Engineer: The target is 2-amino-4-hydroxy-6-hydroxymethyldihydropteridine diphosphokinase, a folate-pathway enzyme from Moraxellaceae. Its sequence is MSAIVTVFALAISSNQNREHWTRYAVQQLETLGKCQFSKTYQIPCRQGKGADYYNLAVLLQTHLSFEQLDAFLKQLEKQAGRIRPSHHIPLDMDIVAHGESLNLLQPVASRLPLPFDAVKPLSELWPECPSADVTMPYQIINQ

The starting design, a 72-residue minibinder, is MTWTKKSIQAEGNRAIRRAKKDKDNEGGREDAKSLKKNLKKAVKDAENKEELNEKIDEVIEKLDEVIDELEQ

Predicted starting complex, target first:
Amino acid sequence: MSAIVTVFALAISSNQNREHWTRYAVQQLETLGKCQFSKTYQIPCRQGKGADYYNLAVLLQTHLSFEQLDAFLKQLEKQAGRIRPSHHIPLDMDIVAHGESLNLLQPVASRLPLPFDAVKPLSELWPECPSADVTMPYQIINQ
Amino acid sequence: MTWTKKSIQAEGNRAIRRAKKDKDNEGGREDAKSLKKNLKKAVKDAENKEELNEKIDEVIEKLDEVIDELEQ
Repeated sequence: MSAIVTVFALAISSNQNREHWTRYAVQQLETLGKCQFSKTYQIPCRQGKGADYYNLAVLLQTHLSFEQLDAFLKQLEKQAGRIRPSHHIPLDMDIVAHGESLNLLQPVASRLPLPFDAVKPLSELWPECPSADVTMPYQIINQ
Repeated sequence: MTWTKKSIQAEGNRAIRRAKKDKDNEGGREDAKSLKKNLKKAVKDAENKEELNEKIDEVIEKLDEVIDELEQ
């Protein structure tokens, strides 16, 4: 029996050393399977005086289970926070949806509704991505 | 006006999730506290519909719960 491949939709955010940590996350995810990446969007921190976030999305095809992937993402987040604990978010990675194929992606219910900074990059990769009611200003980052 | 019921819930869910992910990373806790302050200001500014204020109060209560857990 061949290994089962699952498609995961991921949201990645960073507002501390954001170029470094988003590049690191991309590199690490590429070790897990086939990836498609959205553009990276710079979006203001909605909670006040925090630095603007880099936000991107990923479609990842992998043999990992949901639980295995979630554990992997948490280890990367812990590594980023351990190097420079702060009042900012060096790396936040979430599984937003999963399924047998892109057309069958099901959102993770506890992540709904999605904020704009997740929806914008996800909608680039995932046609059925749930919408956000509000928009925010953004810039596209070449990296 | 940048708040809707959906955006209030989305921001609340994200702030709560981030705060729970890493107790040693103050960023998530500070986001939760800042969101609470911003939501209280939105209510005080009196430009929201009553139903938005009800959603805001609901999210503030959840934020208070997670902040209290982290400060024990």

What is the site like?

Analyst: It mixes charge with nonpolar patches. Binder helix 1 faces the target's P113, P115, R46 and the acidic E77, D92, D94 and D117. Helix 2 meets target Q47, Y53, S86 and H87. All structures and binding effects here are computed predictions, not measurements.

Engineer: Take N13W/E26L/G28L/D31S. N13, E26 and D31 hydrogen-bond to the target's L112 backbone, H87 and Y53 respectively, while G28 grazes its I89.

Analyst: The variant is far less likely to bind, by the model, and has no reliable placement. Replacing hydrogen-bonding groups and adding bulk may both hurt, but no single change can be blamed.

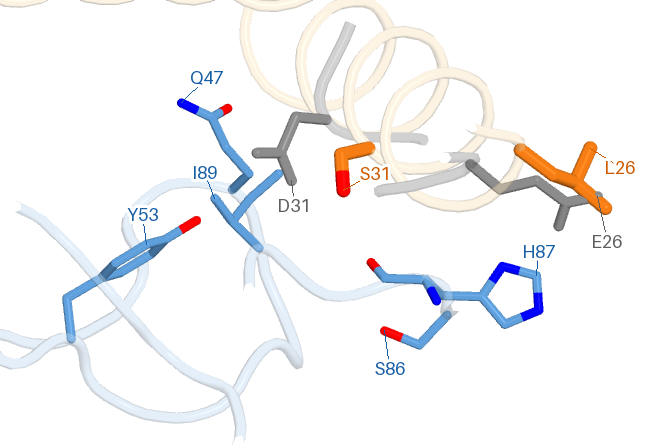
E26L and D31S laid onto the earlier pose near target Y53, S86 and H87, with old side chains gray, new ones orange and target residues blue. Only one of the repeated predictions is pictured each time, with dashes for its possible hydrogen bonds; only those that persist from model to model count as bonds in the text.

Engineer: What about K6S/K21R? K6 touches target P113, S131 and D133. K21 forms salt bridges with target E77, D92 and D94 and bonds to the M93 backbone.

Analyst: Predicted affinity decreases sharply, and the binder finds no dependable position. Serine gives up a charge and arginine needs more room, though the cause remains unclear.

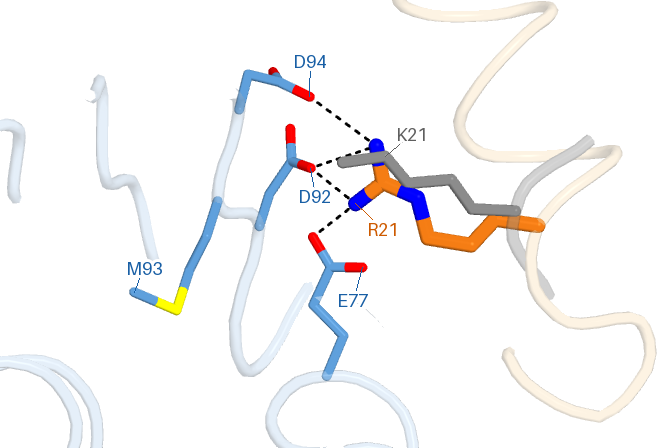
K21R beside target E77, D92, M93 and D94.

Engineer: And K21R/S34L? K21 sits among those acids, and S34 hydrogen-bonds to the backbone of target Q47.

Analyst: That is a poorer predicted binder. R21 keeps the salt bridges but loses the M93 bond, and L34 trades its hydrogen bond for packing against target Q47 and K49. Binder K6 and E26 also lose hydrogen bonds, so the fit may be slightly disturbed across the interface.

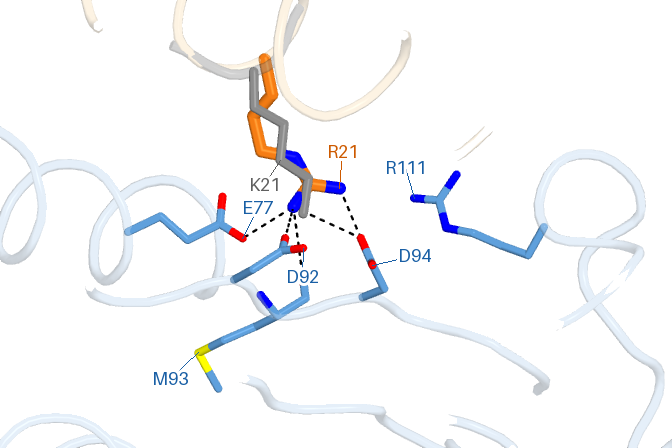
K21R with target E77, D92, M93, D94 and R111.

Engineer: How about D31E/S34L? D31 bonds to target Y53, and S34 to target Q47.

Analyst: Predicted affinity increases, making this the baseline. E31 keeps the Y53 bond and now rests against target I89, while L34 again lies on Q47 and K49. Both longer side chains plausibly bury more surface, though their contributions aren't separated.

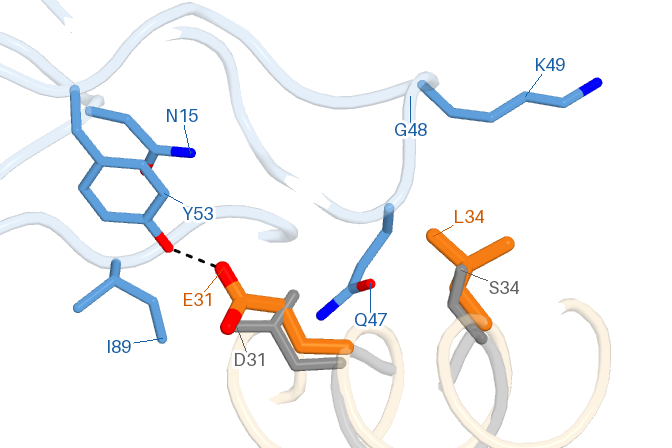
D31E and S34L near target Q47, K49, Y53 and I89.

Engineer: Consider R14Y/E31D. R14 lies on target P115 and pairs with D117, near the like-charged R46. E31 touches target Y53 and I89.

Analyst: This one is a much poorer predicted binder. Y14 packs against target R46 and bonds to D92, but the D117 salt bridge is gone. D31 holds no lasting contact, and binder R18 loses its bonds to target S13 and Y53. Lost charge and shorter reach may both matter.

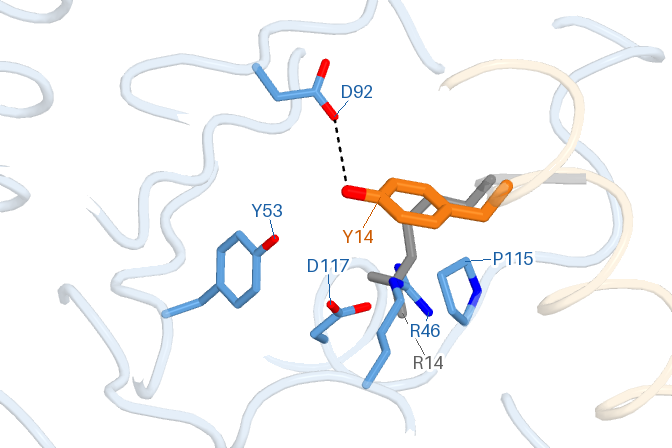
R14Y among target R46, Y53, D92, P115 and D117.

Engineer: What of T2V/E11A/E26K/E31G? T2 touches target V134, E11 pairs with R46, E26 only brushes S86 and H87, and E31 meets Y53 and I89.

Analyst: By the model, it is much less likely to bind, with no trustworthy arrangement. Three acids disappear, which could remove useful pairings, and glycine may weaken helix 2.

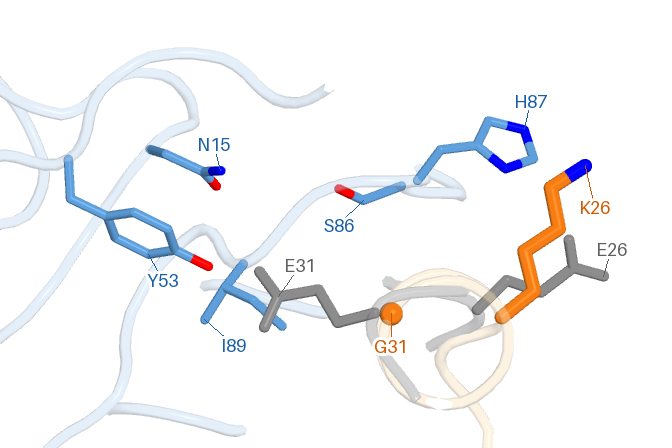
E31G and E26K laid onto the earlier pose near target Y53, S86, H87 and I89.

Engineer: Suppose the changes are K6S/E26D. K6 packs on target P113, bonds to the S131 backbone and pairs with D133. E26 hardly reaches the target's S86 and H87.

Analyst: The result is a better predicted binder and becomes the baseline. S6 retains only packing against target D133, and D26 settles against H87. The contacts don't readily explain the gain, but the lysine's salt bridge appears dispensable here.

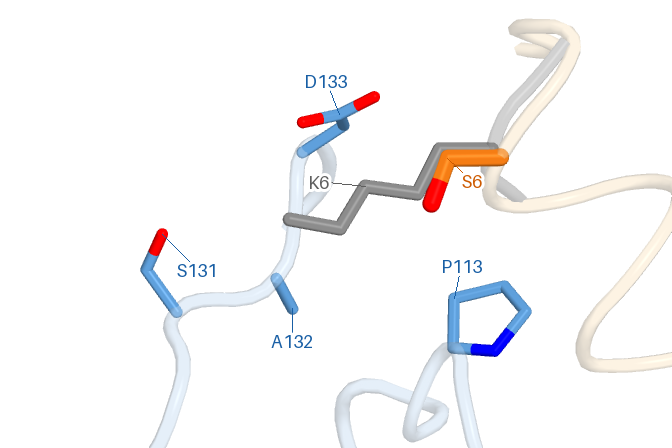
K6S near target P113, S131, A132 and D133.

Engineer: Then S6K/G27N? S6 touches target D133, and G27 shares a backbone hydrogen bond with target S86.

Analyst: Predicted affinity decreases greatly, and no convincing complex emerges. Earlier baselines accommodate K6, so suspicion falls on N27, whose side chain might crowd that close backbone approach. It isn't tested alone, however.

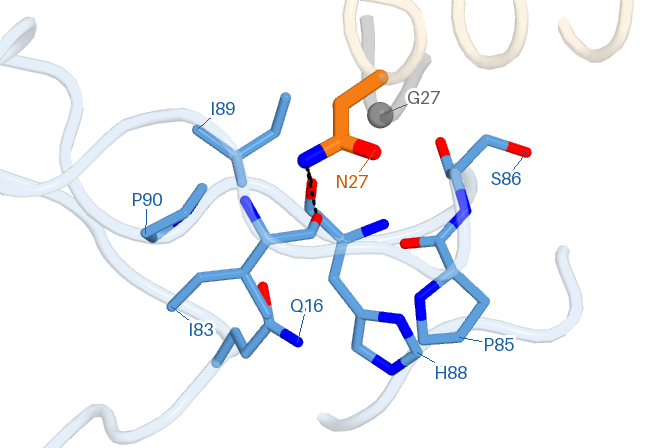
G27N beside target I83, P85, S86, H88 and I89.

Engineer: What happens with T4Q/E11Q? T4 hydrogen-bonds to target D133, and E11 forms a salt bridge with target R46.

Analyst: The model rates it far less likely to bind and cannot place it with confidence. Glutamine keeps glutamate's shape without its charge, and is longer than threonine, so either pairing could suffer.

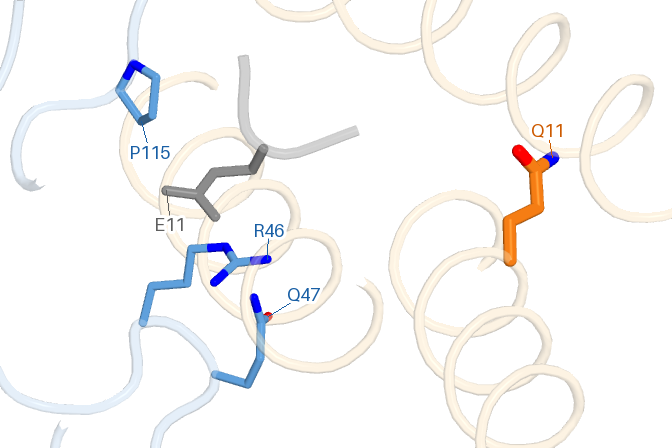
E11Q laid onto the earlier pose near target R46, Q47 and P115.

Engineer: And M1V/A10I? M1 lies against target R46, and A10 against target P113 and P115.

Analyst: It is a far poorer predicted binder, with its position unresolved. Alanine's methyl may be all that fits against those prolines, although shortening residue 1 could also contribute.

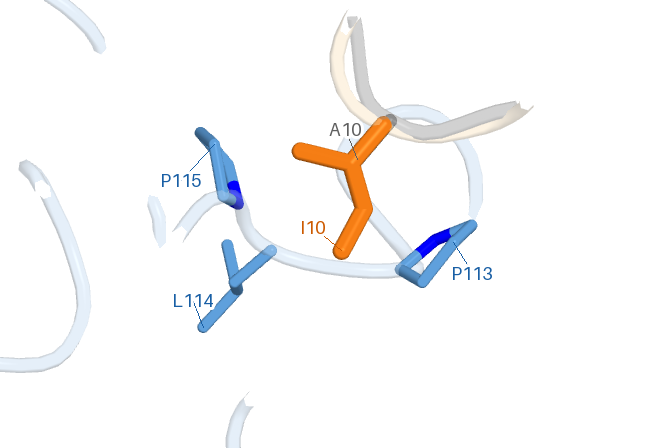
A10I laid onto the earlier pose beside target P113, L114 and P115.

Engineer: How does S6G/K21R/N25V/D26E fare? S6 touches target D133, K21 engages E77, D92, D94 and M93, N25 bonds to the target's G81 backbone and S86, and D26 rests on H87.

Analyst: It is more likely to bind, by the model, and all four changes carry into the baseline. The pose shifts. R21 now pairs with target D70 and E77, contacts K74 and keeps the M93 backbone bond. G6 only skims the target, while V25 and E26 have no persistent contact. Binder S7 gains a bond to target R46 and N13 one to the S110 backbone, but E11 loses its R46 salt bridge.

Since K21R also appears in two poorer variants, its value probably depends on the surrounding residues and the pose.

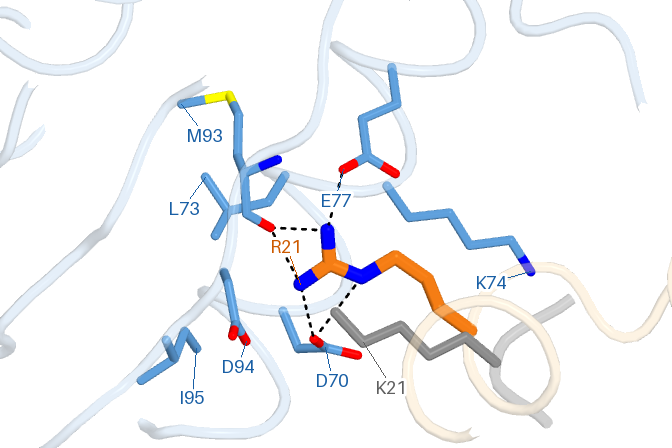
K21R near target D70, K74, E77 and M93, with the old binder laid onto the new pose.

Engineer: From there, what about R18K/E30K? R18 pairs with target D92, close to the positive R82, and E30 packs against target P85.

Analyst: Predicted affinity decreases steeply, leaving no credible binding mode. Lysine may pair less well with D92, and reversing the charge at position 30 could bring repulsion from the target's arginine-bearing loop.

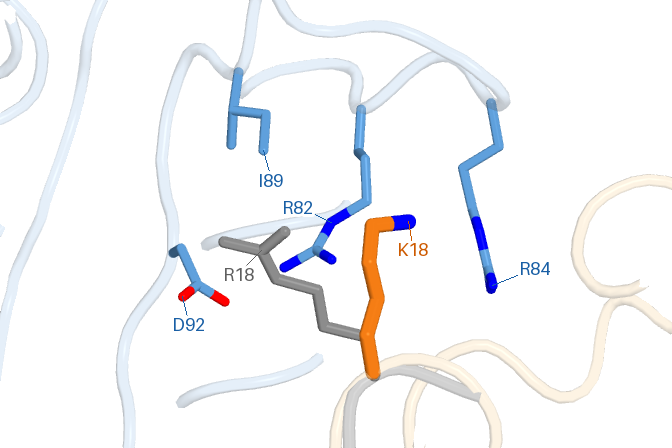
R18K laid onto the earlier pose near target R82, R84, I89 and D92.

Engineer: And N13Q/L34K? N13 bonds to the backbone of target S110 and L112, and L34 now lies on target H87.

Analyst: That makes a much poorer predicted binder, without a settled placement. An extra methylene could push the amide past its backbone partners, while lysine puts a charge into a packing contact.

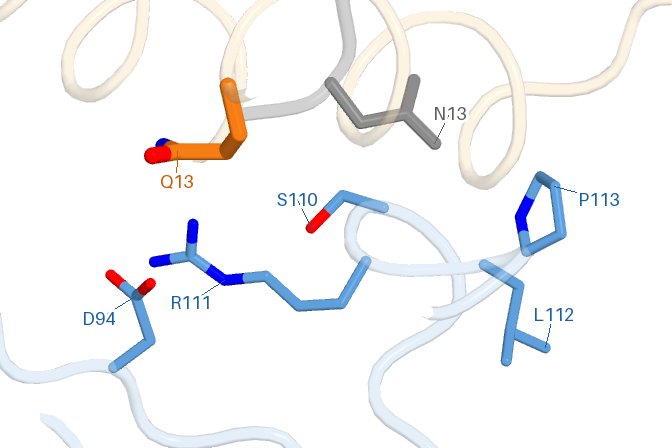
N13Q near target S110, R111, L112 and P113.

Engineer: Take T2M/D22Q/L34Y/L35V. T2's backbone bonds to target R46. D22 pairs with target R82 and R84, near the acidic E77. L34 and L35 touch target H87 and Q47 respectively.

Analyst: The model finds this far less likely to bind, and its orientation is uncertain. Neutralizing D22 gives up its salt bridges, a plausible cost, but the other changes cloud the cause.

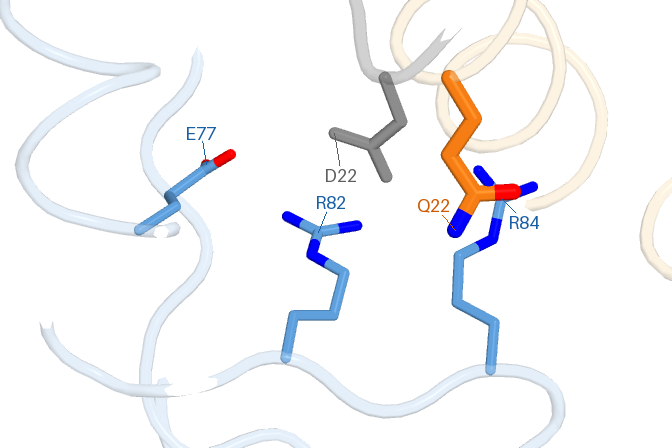
D22Q laid onto the earlier pose near target E77, R82 and R84.

Engineer: What about M1D/E31D? M1 packs against target R46 and M136. E31 now pairs with target R84 and touches P85.

Analyst: There is a large decrease in predicted affinity, and no firm pose. Aspartate may fall short of R84, and at position 1 it cannot offer methionine's nonpolar surface.

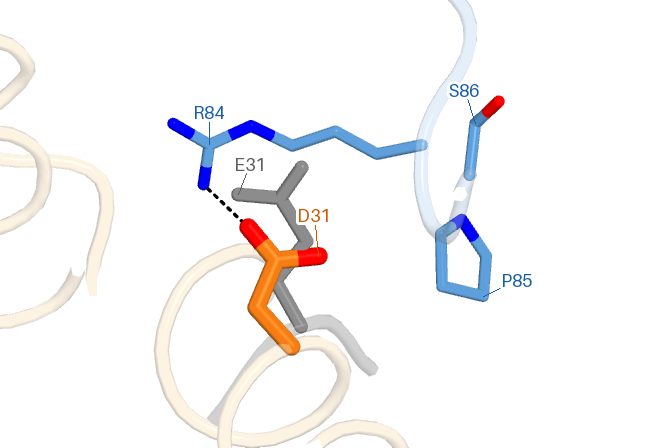
E31D beside target R84, P85 and S86.

Engineer: Consider M1Q/S7M/Q9F/L34F. M1 touches target R46 and M136, S7 meets R46 and V134, Q9 lies on P113, and L34 on H87.

Analyst: It is a far poorer predicted binder that the model cannot reliably position. Three side chains grow bulkier and S7's hydrogen bond to R46 is forfeited, so crowding or lost pairing could be responsible.

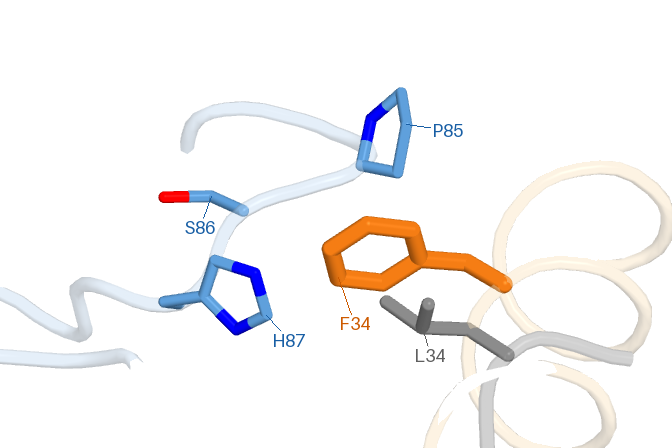
L34F near target P85, S86 and H87.

Engineer: And R21K/L35S? R21 engages target D70, K74, E77 and M93, and L35 packs against target Q47.

Analyst: Predicted affinity decreases markedly. K21 returns to target E77, D92 and D94, keeping M93 but leaving D70 and K74, and S35 makes no stable contact. Binder N13 loses its S110 bond, D22 its R84 salt bridge, and E31 its P85 packing. Arginine may support the shifted pose, though losing the leucine could matter too.

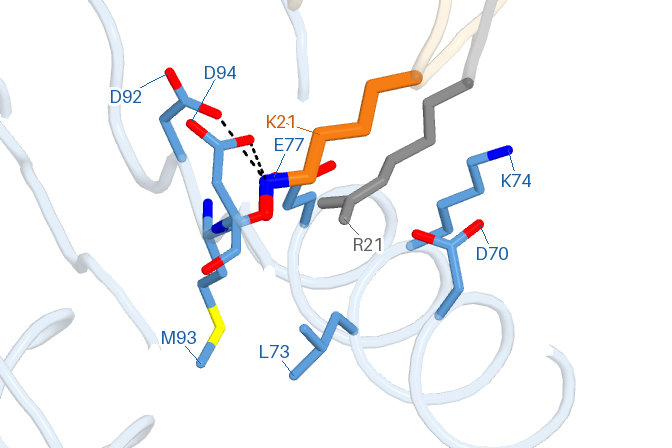
R21K among target D70, K74, E77, D92, M93 and D94.

Engineer: Which design comes out best overall?

Analyst: The baseline reached with S6G/K21R/N25V/D26E. It differs from the start by K6G/K21R/N25V/D31E/S34L and is a far better predicted binder, with a confidently modelled interface. Its sequence is MTWTKGSIQAEGNRAIRRAKRDKDVEGGREEAKLLKKNLKKAVKDAENKEELNEKIDEVIEKLDEVIDELEQ

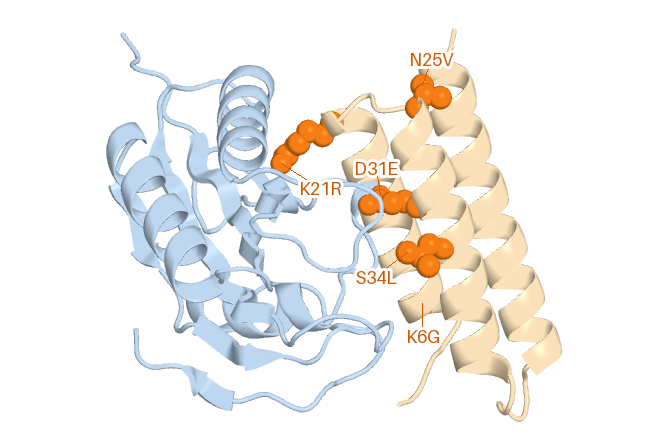
The whole final complex, target pale blue and binder pale orange, with side chains that differ from the start as orange spheres.

Engineer: So what does this target want from a binder?

Analyst: The predictions favor a positive face on helix 1: R14 for target D117, R17 and R18 for the D92 and D94 patch, and, in the final pose, R21 for D70 and E77. They favor acids opposite the target's arginine loop, with D22 at R82 and R84 and the longer E31 at R84.

Around these, they favor compact A10 against target P115, N13's short amide for the S110 and L112 backbone, and hydroxyls at binder positions 4 and 7 for target D133 and R46. M1 packs on target R46 and M136, and leucines 34 and 35 on H87 and Q47. Position 6 can be small.

The predictions argue against removing those charges, shortening E31 or L35, and adding bulk at 10, 13 or 27. Every variant combines changes, so each single-position preference remains an inference.